# Editing a minibinder against the regulator AlpA

The target was the putative DNA-binding transcriptional regulator AlpA from Actinomycetes, or possibly one domain of it.

Target sequence: MTTRTRLVCRCGGAIRPRRYLTIPELCEDLDITRSTYYDWRRTGKAPRSRRLPNGSIRIDRDVYEAWLDTLIEEDN

Starting minibinder, 93 residues: GPSKAEVLKEAKAGIKELIKKIPELSKKIKDGKKLAKEFLKAGKKFIKKLAKKDDDGTIAARYKKAIDIAAVALSDGQVEDAKDILTEIINAQ

Backbone model:
């Protein structure tokens, strides 16, 4: 028996998404400008974020995904 | 009063001056919130002057919004994002 299916690793389990997004990554994922993101921050519409000790901003992936769910329109 | 084109030219020049001010302020102020506050003081002064010349207020309002957004980036410690936001408004006009 060969384990060539693991070399294929196209099972999707070999790559783990990072726990968080940076601001550029979030903007790229949503196809928005950084200006739009900061406007959402200003108006209380952006997902919650963390500030690291070095000042960098991170958005937890699970927080981002939950926030995306809040944007689903309820109209059938 | 001045034409829309003249007001826009003054608006772009003022934004360029604000962009130059960011690194000057950043050298003296390391706290993002304090940096944003000082930047907004300069921005408010500029917008007040611009608004006197902008008959319907549309240019002044657009540029004020960009300044307010850039201030959020500064408050978050994202100096380069703030400069990019302001550069974008100049290039969009």
């Amino acid at each position: 028996m060969t384990t060539r299916t693991r070399l294929v690793c196209r099972c999707g389990g070999a790559i783990r998404p990072r726990r968080y997004l940076t601001i550029p990554e979030l903007c790229e994922d949503l196809d928005i400008t950084r200006s739009t993101y900061y406007d959402w921050r200003r108006t209380g519409k952006a997902p919650r974020s963390r500030r690291l000790p070095n000042g960098s901003i991170r958005i937890d992936r699970d927080v981002y995904e939950a926030w995306l769910d809040t944007l689903i329109e309820e109209d059938n | 009063g001045p034409s829309k084109a003249e007001v826009l030219k003054e608006a772009k020049a003022g934004i360029k001056e604000l962009i130059k001010k960011i690194p000057e302020l950043s050298k003296k102020i390391k706290d993002g919130k304090k940096l944003a506050k000082e930047f907004l003081k300069a921005g408010k002064k500029f917008i007040k002057k611009l608004a006197k010349k902008d008959d319907d207020g549309t240019i002044a309002a657009r540029y004020k919004k960009a300044i307010d957004i850039a201030a959020v980036a500064l408050s978050d410690g994202q100096v380069e994002d703030a400069k990019d936001i302001l550069t974008e408004i100049i290039n969009a006009q």

The site on the target comprised the helical residues I23, P24, R34, S35, Y37, Y38, D39, R41 and R42, and the strand residues R51, G55, S56 and I57. The binder faced it mainly with helices 3 and 4 and the loop between them. All structures and binding effects described here were computed, not measured. Each mutant was made from the current lead, the best design up to that point, and compared with it.

## I69→L/D76→K

In binder helix 3, I69 packed against target S35, Y38 and D39, while D76 formed salt bridges with target R41 and R51. The double mutant was predicted to bind far less strongly than the starting design. It could not be placed reliably on the target. Lysine beside two arginines would plausibly be repelled, although the leucine may also have contributed.

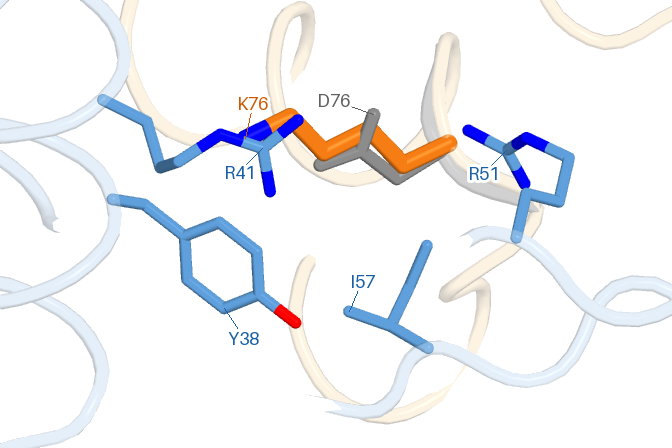
D76→K laid onto the earlier design's pose, with the old side chain gray, the new one orange and target Y38, R41, R51 and I57 blue. These views use one predicted model apiece and draw its polar contacts as dashes; the text counts only contacts that most of the models share.

## A73→S/I85→V

A73 in binder helix 3 rested on target Y38, and I85 in helix 4 touched target S35 and Y38. The computed result for binding was approximate parity with the current lead, which was retained. Serine kept the Y38 contact, valine met target R34 and S35, and binder E88 gained a hydrogen bond to S35. These modest changes in size appeared tolerable together.

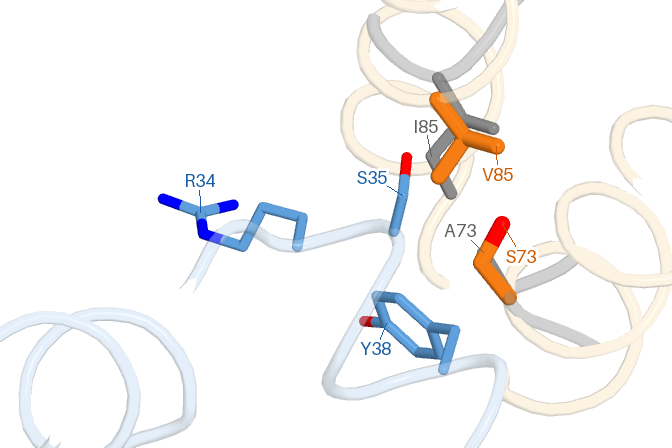
I85→V and A73→S with target R34, S35 and Y38.

## D76→F

Besides its salt bridges, binder D76 made a backbone hydrogen bond to target R51 and touched target I57. As far as predicted binding went, phenylalanine was roughly neutral, and it was not adopted. The ring lay against target Y38, R41 and I57, so added packing may have offset the lost charge pairing.

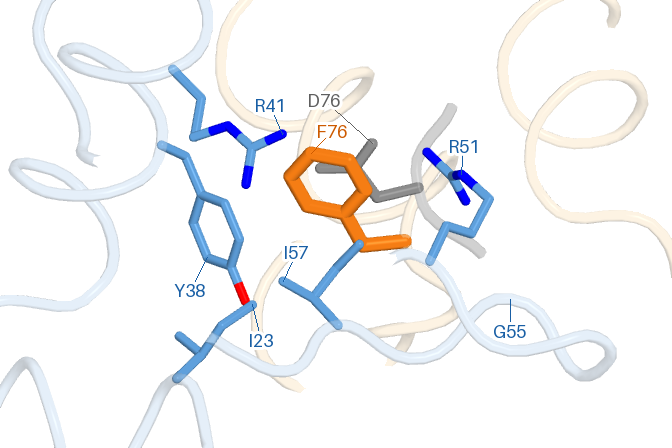
D76→F with target I23, Y38, R41, R51 and I57.

## A73→V

This edit enlarged the binder alanine that sat against target Y38. Valine hurt modelled binding. No dependable pose emerged, but a branched side chain may have crowded a space that accepted alanine and serine.

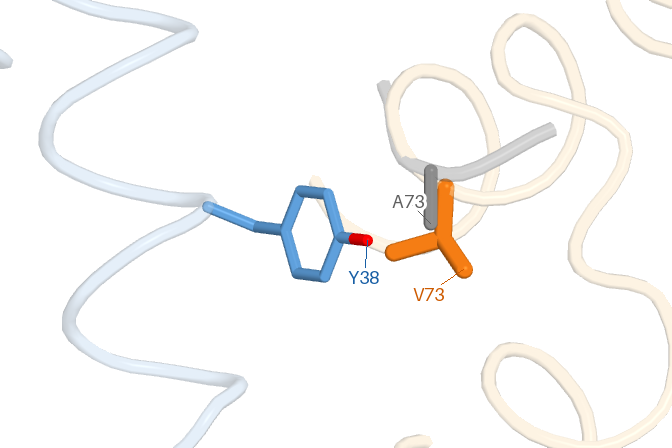
A73→V with target Y38.

## Q78→M

Q78, in the binder loop between helices 3 and 4, touched target Y38. The methionine mutant was predicted to bind far more strongly than the current lead, and replaced it. M78 retained the Y38 contact and reached target P24, while binder D76 gained packing against target I23. A flexible, nonpolar side chain probably suited the proline and tyrosine rings better than a polar amide did.

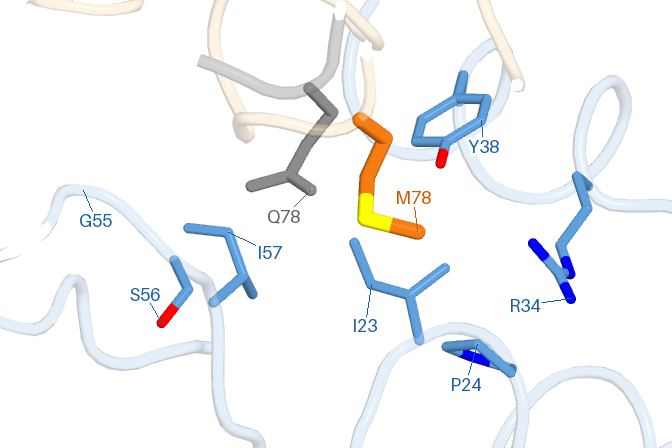
Q78→M with target I23, P24, R34 and Y38.

## S75→E/D76→Q

In binder helix 3, S75 made a backbone hydrogen bond to target R51, and D76 paired with target R41 and R51 while touching I23 and I57. The predicted result was a large loss of binding relative to the current lead. E75 kept the backbone bond, and Q76 hydrogen-bonded to R41, but the salt bridges and I23 contact disappeared. Binder K33 also lost contact with R51. A neutral amide may have replaced aspartate poorly, though neither edit was tested alone.

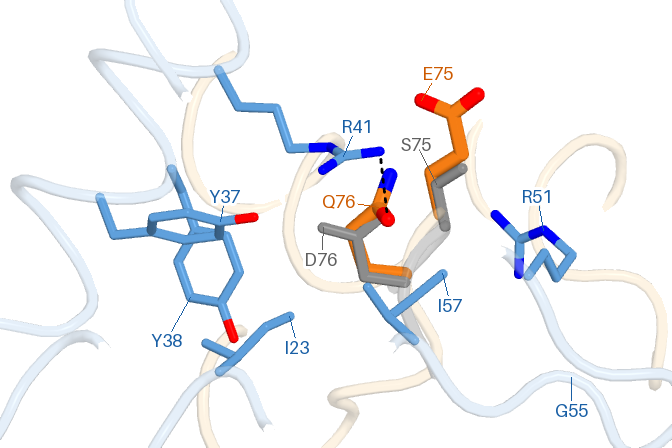
D76→Q and S75→E with target I23, R41, R51 and I57.

## I69→Q/D76→S

In the current lead, I69 lay against target S35 and D39, and D76 bridged target R41 and R51. For computed binding, this pair of edits was highly detrimental. The model gave no trustworthy arrangement of the complex. Serine offered neither aspartate's charge nor phenylalanine's packing surface, a possible cause that could not be separated from the loss of isoleucine.

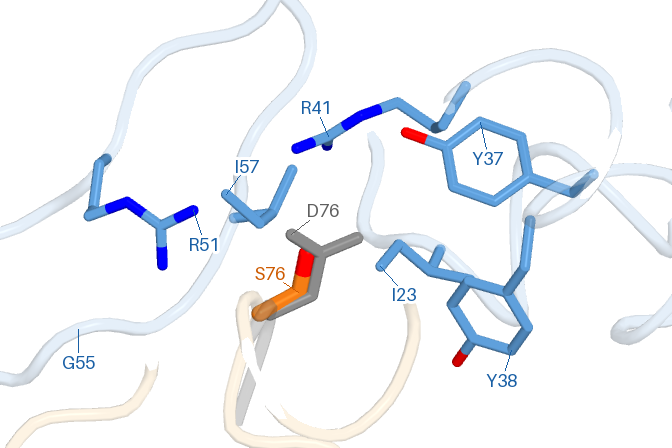
D76→S laid onto the earlier design's pose, with target I23, R41, R51 and I57.

## I85→W

Binder I85 lay against target S35 and Y38. Tryptophan there severely hurt predicted binding. Its contacts could not be established, but the indole was plausibly too large for the space between helix 4 and the target.

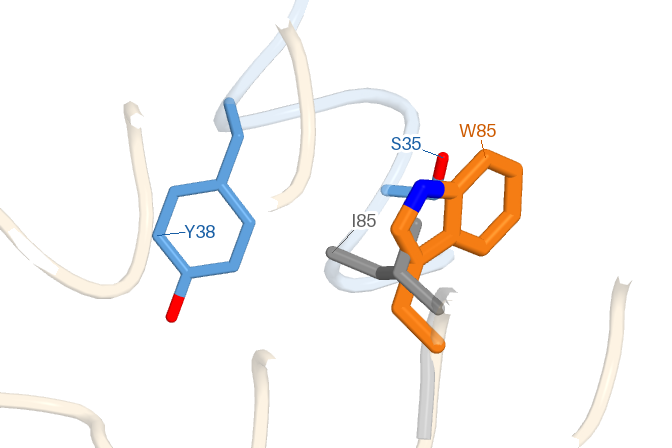
I85→W laid onto the earlier design's pose, with target S35 and Y38.

## D81→G

D81 in binder helix 4 formed a salt bridge with target R34 and a hydrogen bond to target Y38, and packed against both. The glycine mutant was expected to bind far less strongly than the current lead. No reliable pose was found. Removing the side chain presumably sacrificed these interactions, and glycine may also have loosened the helix.

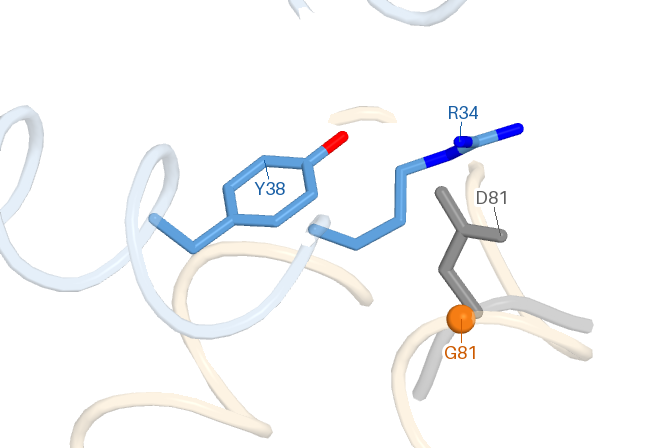
D81→G with target R34 and Y38.

## E6→D/K83→I

Neither E6 in binder helix 1 nor K83 in helix 4 made steady contact with the target. The result was a predicted gain in binding over the current lead, and both edits were carried forward alongside M78. The new residues also lacked steady target contacts, so the interface did not explain the gain, and neither edit could be credited individually.

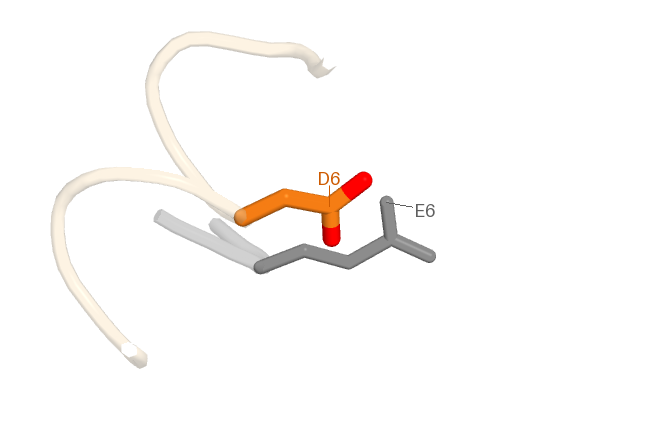
E6→D, with no target residue near enough to be drawn.

## I85→H

Binder I85 still touched target S35 and Y38. As far as modelled binding went, histidine was beneficial, and this mutant became the current lead. H85 packed against S35 and hydrogen-bonded to it, although it did not keep the Y38 contact and binder I69 no longer touched S35. A polar ring smaller than tryptophan's probably matched the serine hydroxyl without crowding it.

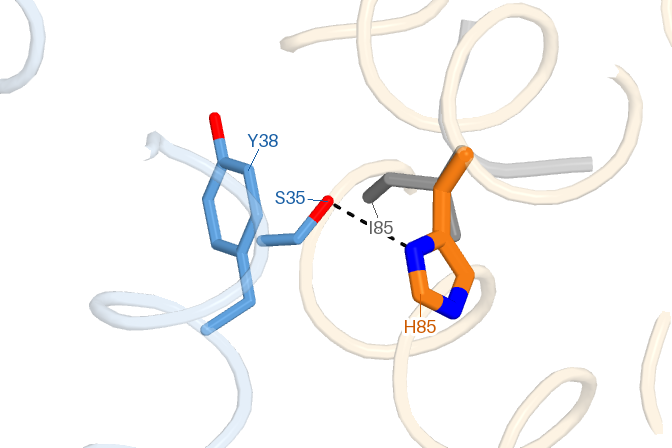
I85→H with target S35 and Y38.

## I69→V/D76→I

Binder I69 now touched only target D39, while D76 retained its salt bridges and its contacts with target I23 and I57. The computed result was a large loss of binding. V69 met target Y38 and D39, and I76 packed against target Y38, R41 and I57, with a backbone hydrogen bond to R51. The salt bridges were gone, binder M78 lost target P24, and binder K33 lost target R51. The new packing apparently failed to repay these losses.

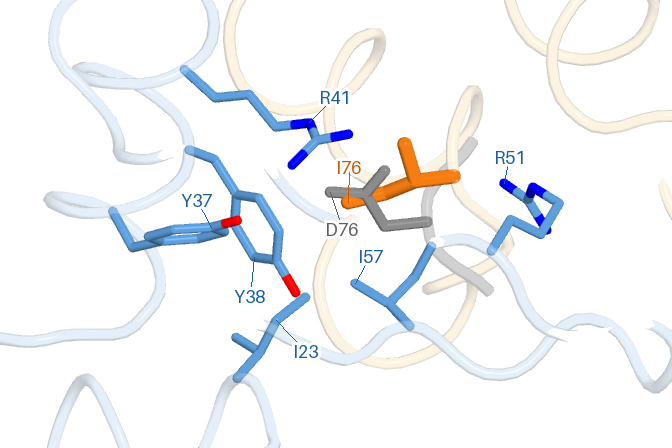
D76→I with target I23, Y38, R41, R51 and I57.

## D76→M/M78→N

These edits replaced the binder aspartate paired with target R41 and R51 and the methionine resting on target P24 and Y38. The mutant was predicted to bind far less strongly than the current lead. M76 spread across target I23, Y37, Y38, R41 and I57, and N78 hydrogen-bonded to Y38 but did not reach P24. Losing the salt bridges, the proline contact or both probably outweighed the new interactions.

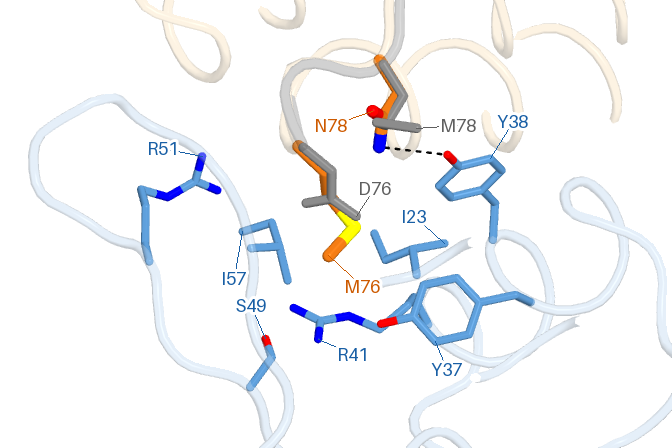
D76→M and M78→N with target I23, Y37, Y38, R41, R51 and I57.

## A73→P

Binder A73 contacted target Y38 from within helix 3. With proline, the result was a large predicted loss of binding. P73 still touched Y38, but binder K33, D76 and M78 lost their packing against target R51, I23 and P24, respectively. Proline cannot donate a backbone hydrogen bond and may have distorted the helix, displacing its neighbours.

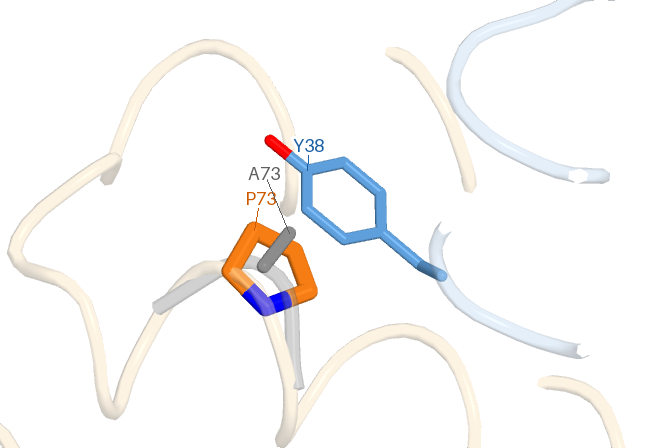
A73→P with target Y38.

## K65→Y/H85→S

K65 in binder helix 3 formed a salt bridge with target D39 while lying near the like-charged target R42, and H85 hydrogen-bonded to target S35. Together the edits were strongly detrimental to modelled binding. Y65 hydrogen-bonded to D39 and packed against D39 and R42, whereas S85 only grazed S35. Binder I69 gained contacts with target S35 and Y38. The lost salt bridge, the lost histidine bond or both could have been responsible.

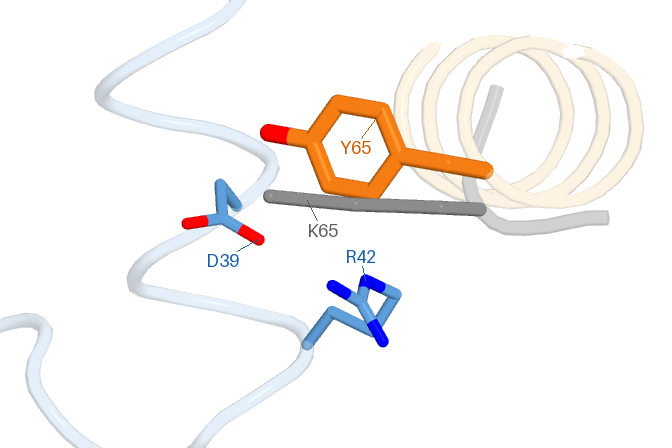
K65→Y with target D39 and R42.

## D81→E

This edit lengthened the binder side chain engaging target R34 and Y38 by one methylene group, keeping its charge. It greatly hurt predicted binding. The complex could not be modelled with confidence, but charge alone was evidently insufficient, suggesting that the carboxylate needed precise placement.

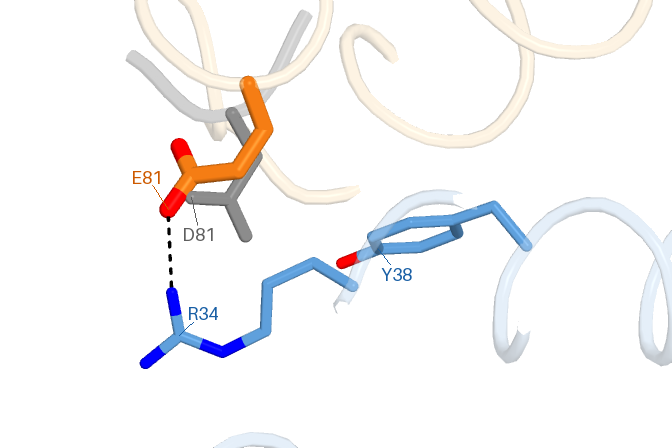
D81→E with target R34 and Y38.

## V72→Y

V72 in binder helix 3 sat among target Y38, R41 and R42. The tyrosine mutant was computed to bind far less strongly than the current lead. Its position on the target remained uncertain, and the large ring may simply have overfilled a space suited to valine.

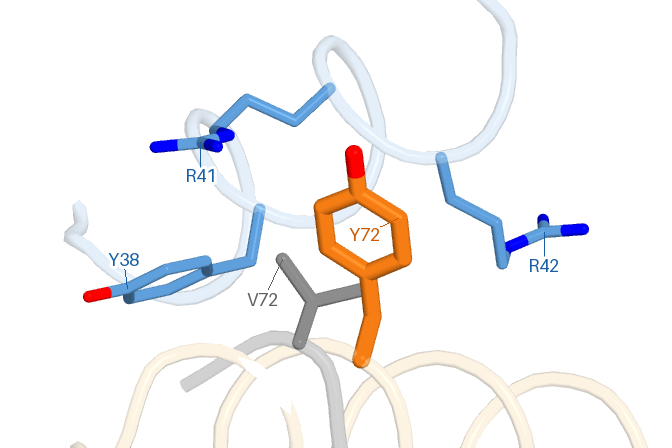
V72→Y with target Y38, R41 and R42.

## D81→A

This edit removed the binder carboxylate that bonded to target R34 and Y38. The predicted result was a large loss of binding relative to the current lead. A81 touched only R34. Binder D84 formed a salt bridge with that arginine and I69 reached target Y38, but binder D76 and M78 lost target I23 and P24, respectively. Because alanine favors helices, the losses with glycine, glutamate and alanine together pointed to aspartate's particular geometry and chemistry.

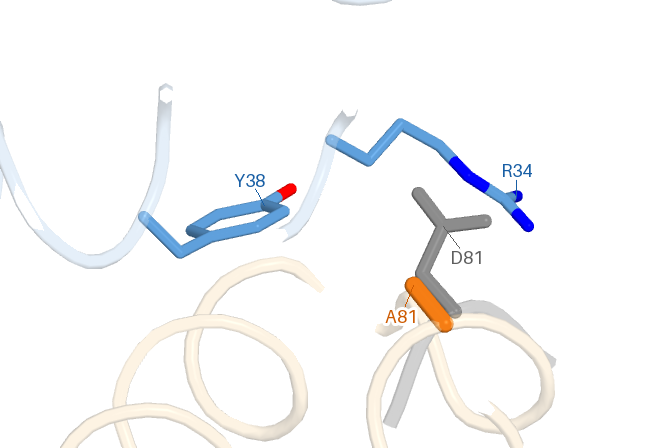
D81→A with target R34 and Y38.

## The resulting design and what AlpA wants from a binder

The best design carried E6→D/Q78→M/K83→I/I85→H. It had a confidently modelled interface and was predicted to bind far more strongly than the starting design.

Final sequence: GPSKADVLKEAKAGIKELIKKIPELSKKIKDGKKLAKEFLKAGKKFIKKLAKKDDDGTIAARYKKAIDIAAVALSDGMVEDAIDHLTEIINAQ

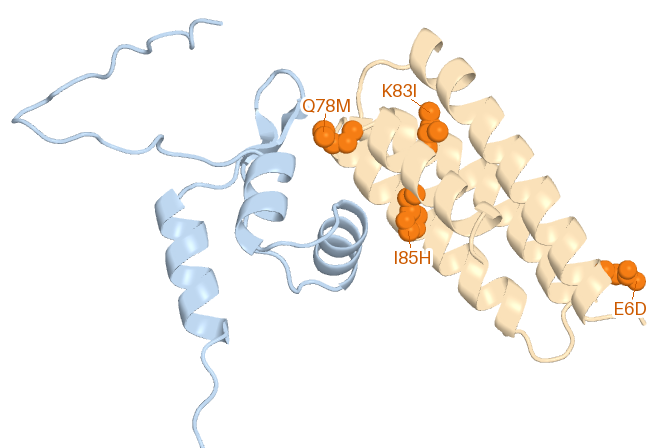
The whole final complex, with the target pale blue, the binder pale orange and side chains that differ from the start as orange spheres.

The predictions favored a binder that surrounded target Y38 with V72, A73, M78 and D81. Position 78 benefited from a flexible, nonpolar side chain that also reached target P24. At position 81, aspartate, bonded to target R34 and Y38, outperformed every replacement tried. At position 85, the preferred residue was histidine, hydrogen-bonded to target S35.

At binder position 76, the predictions supported aspartate paired with target R41 and R51. Only phenylalanine matched it, in the starting design, and the other replacements all lost ground in the company of a second edit. Binder K65 and I69 remained against target D39, though neither was varied alone. D6 and I83 helped as a pair without steady target contacts.

The predictions disfavored large aromatics such as tyrosine at binder position 72 and tryptophan at 85, valine or proline at 73, and even the conservative change to glutamate at 81.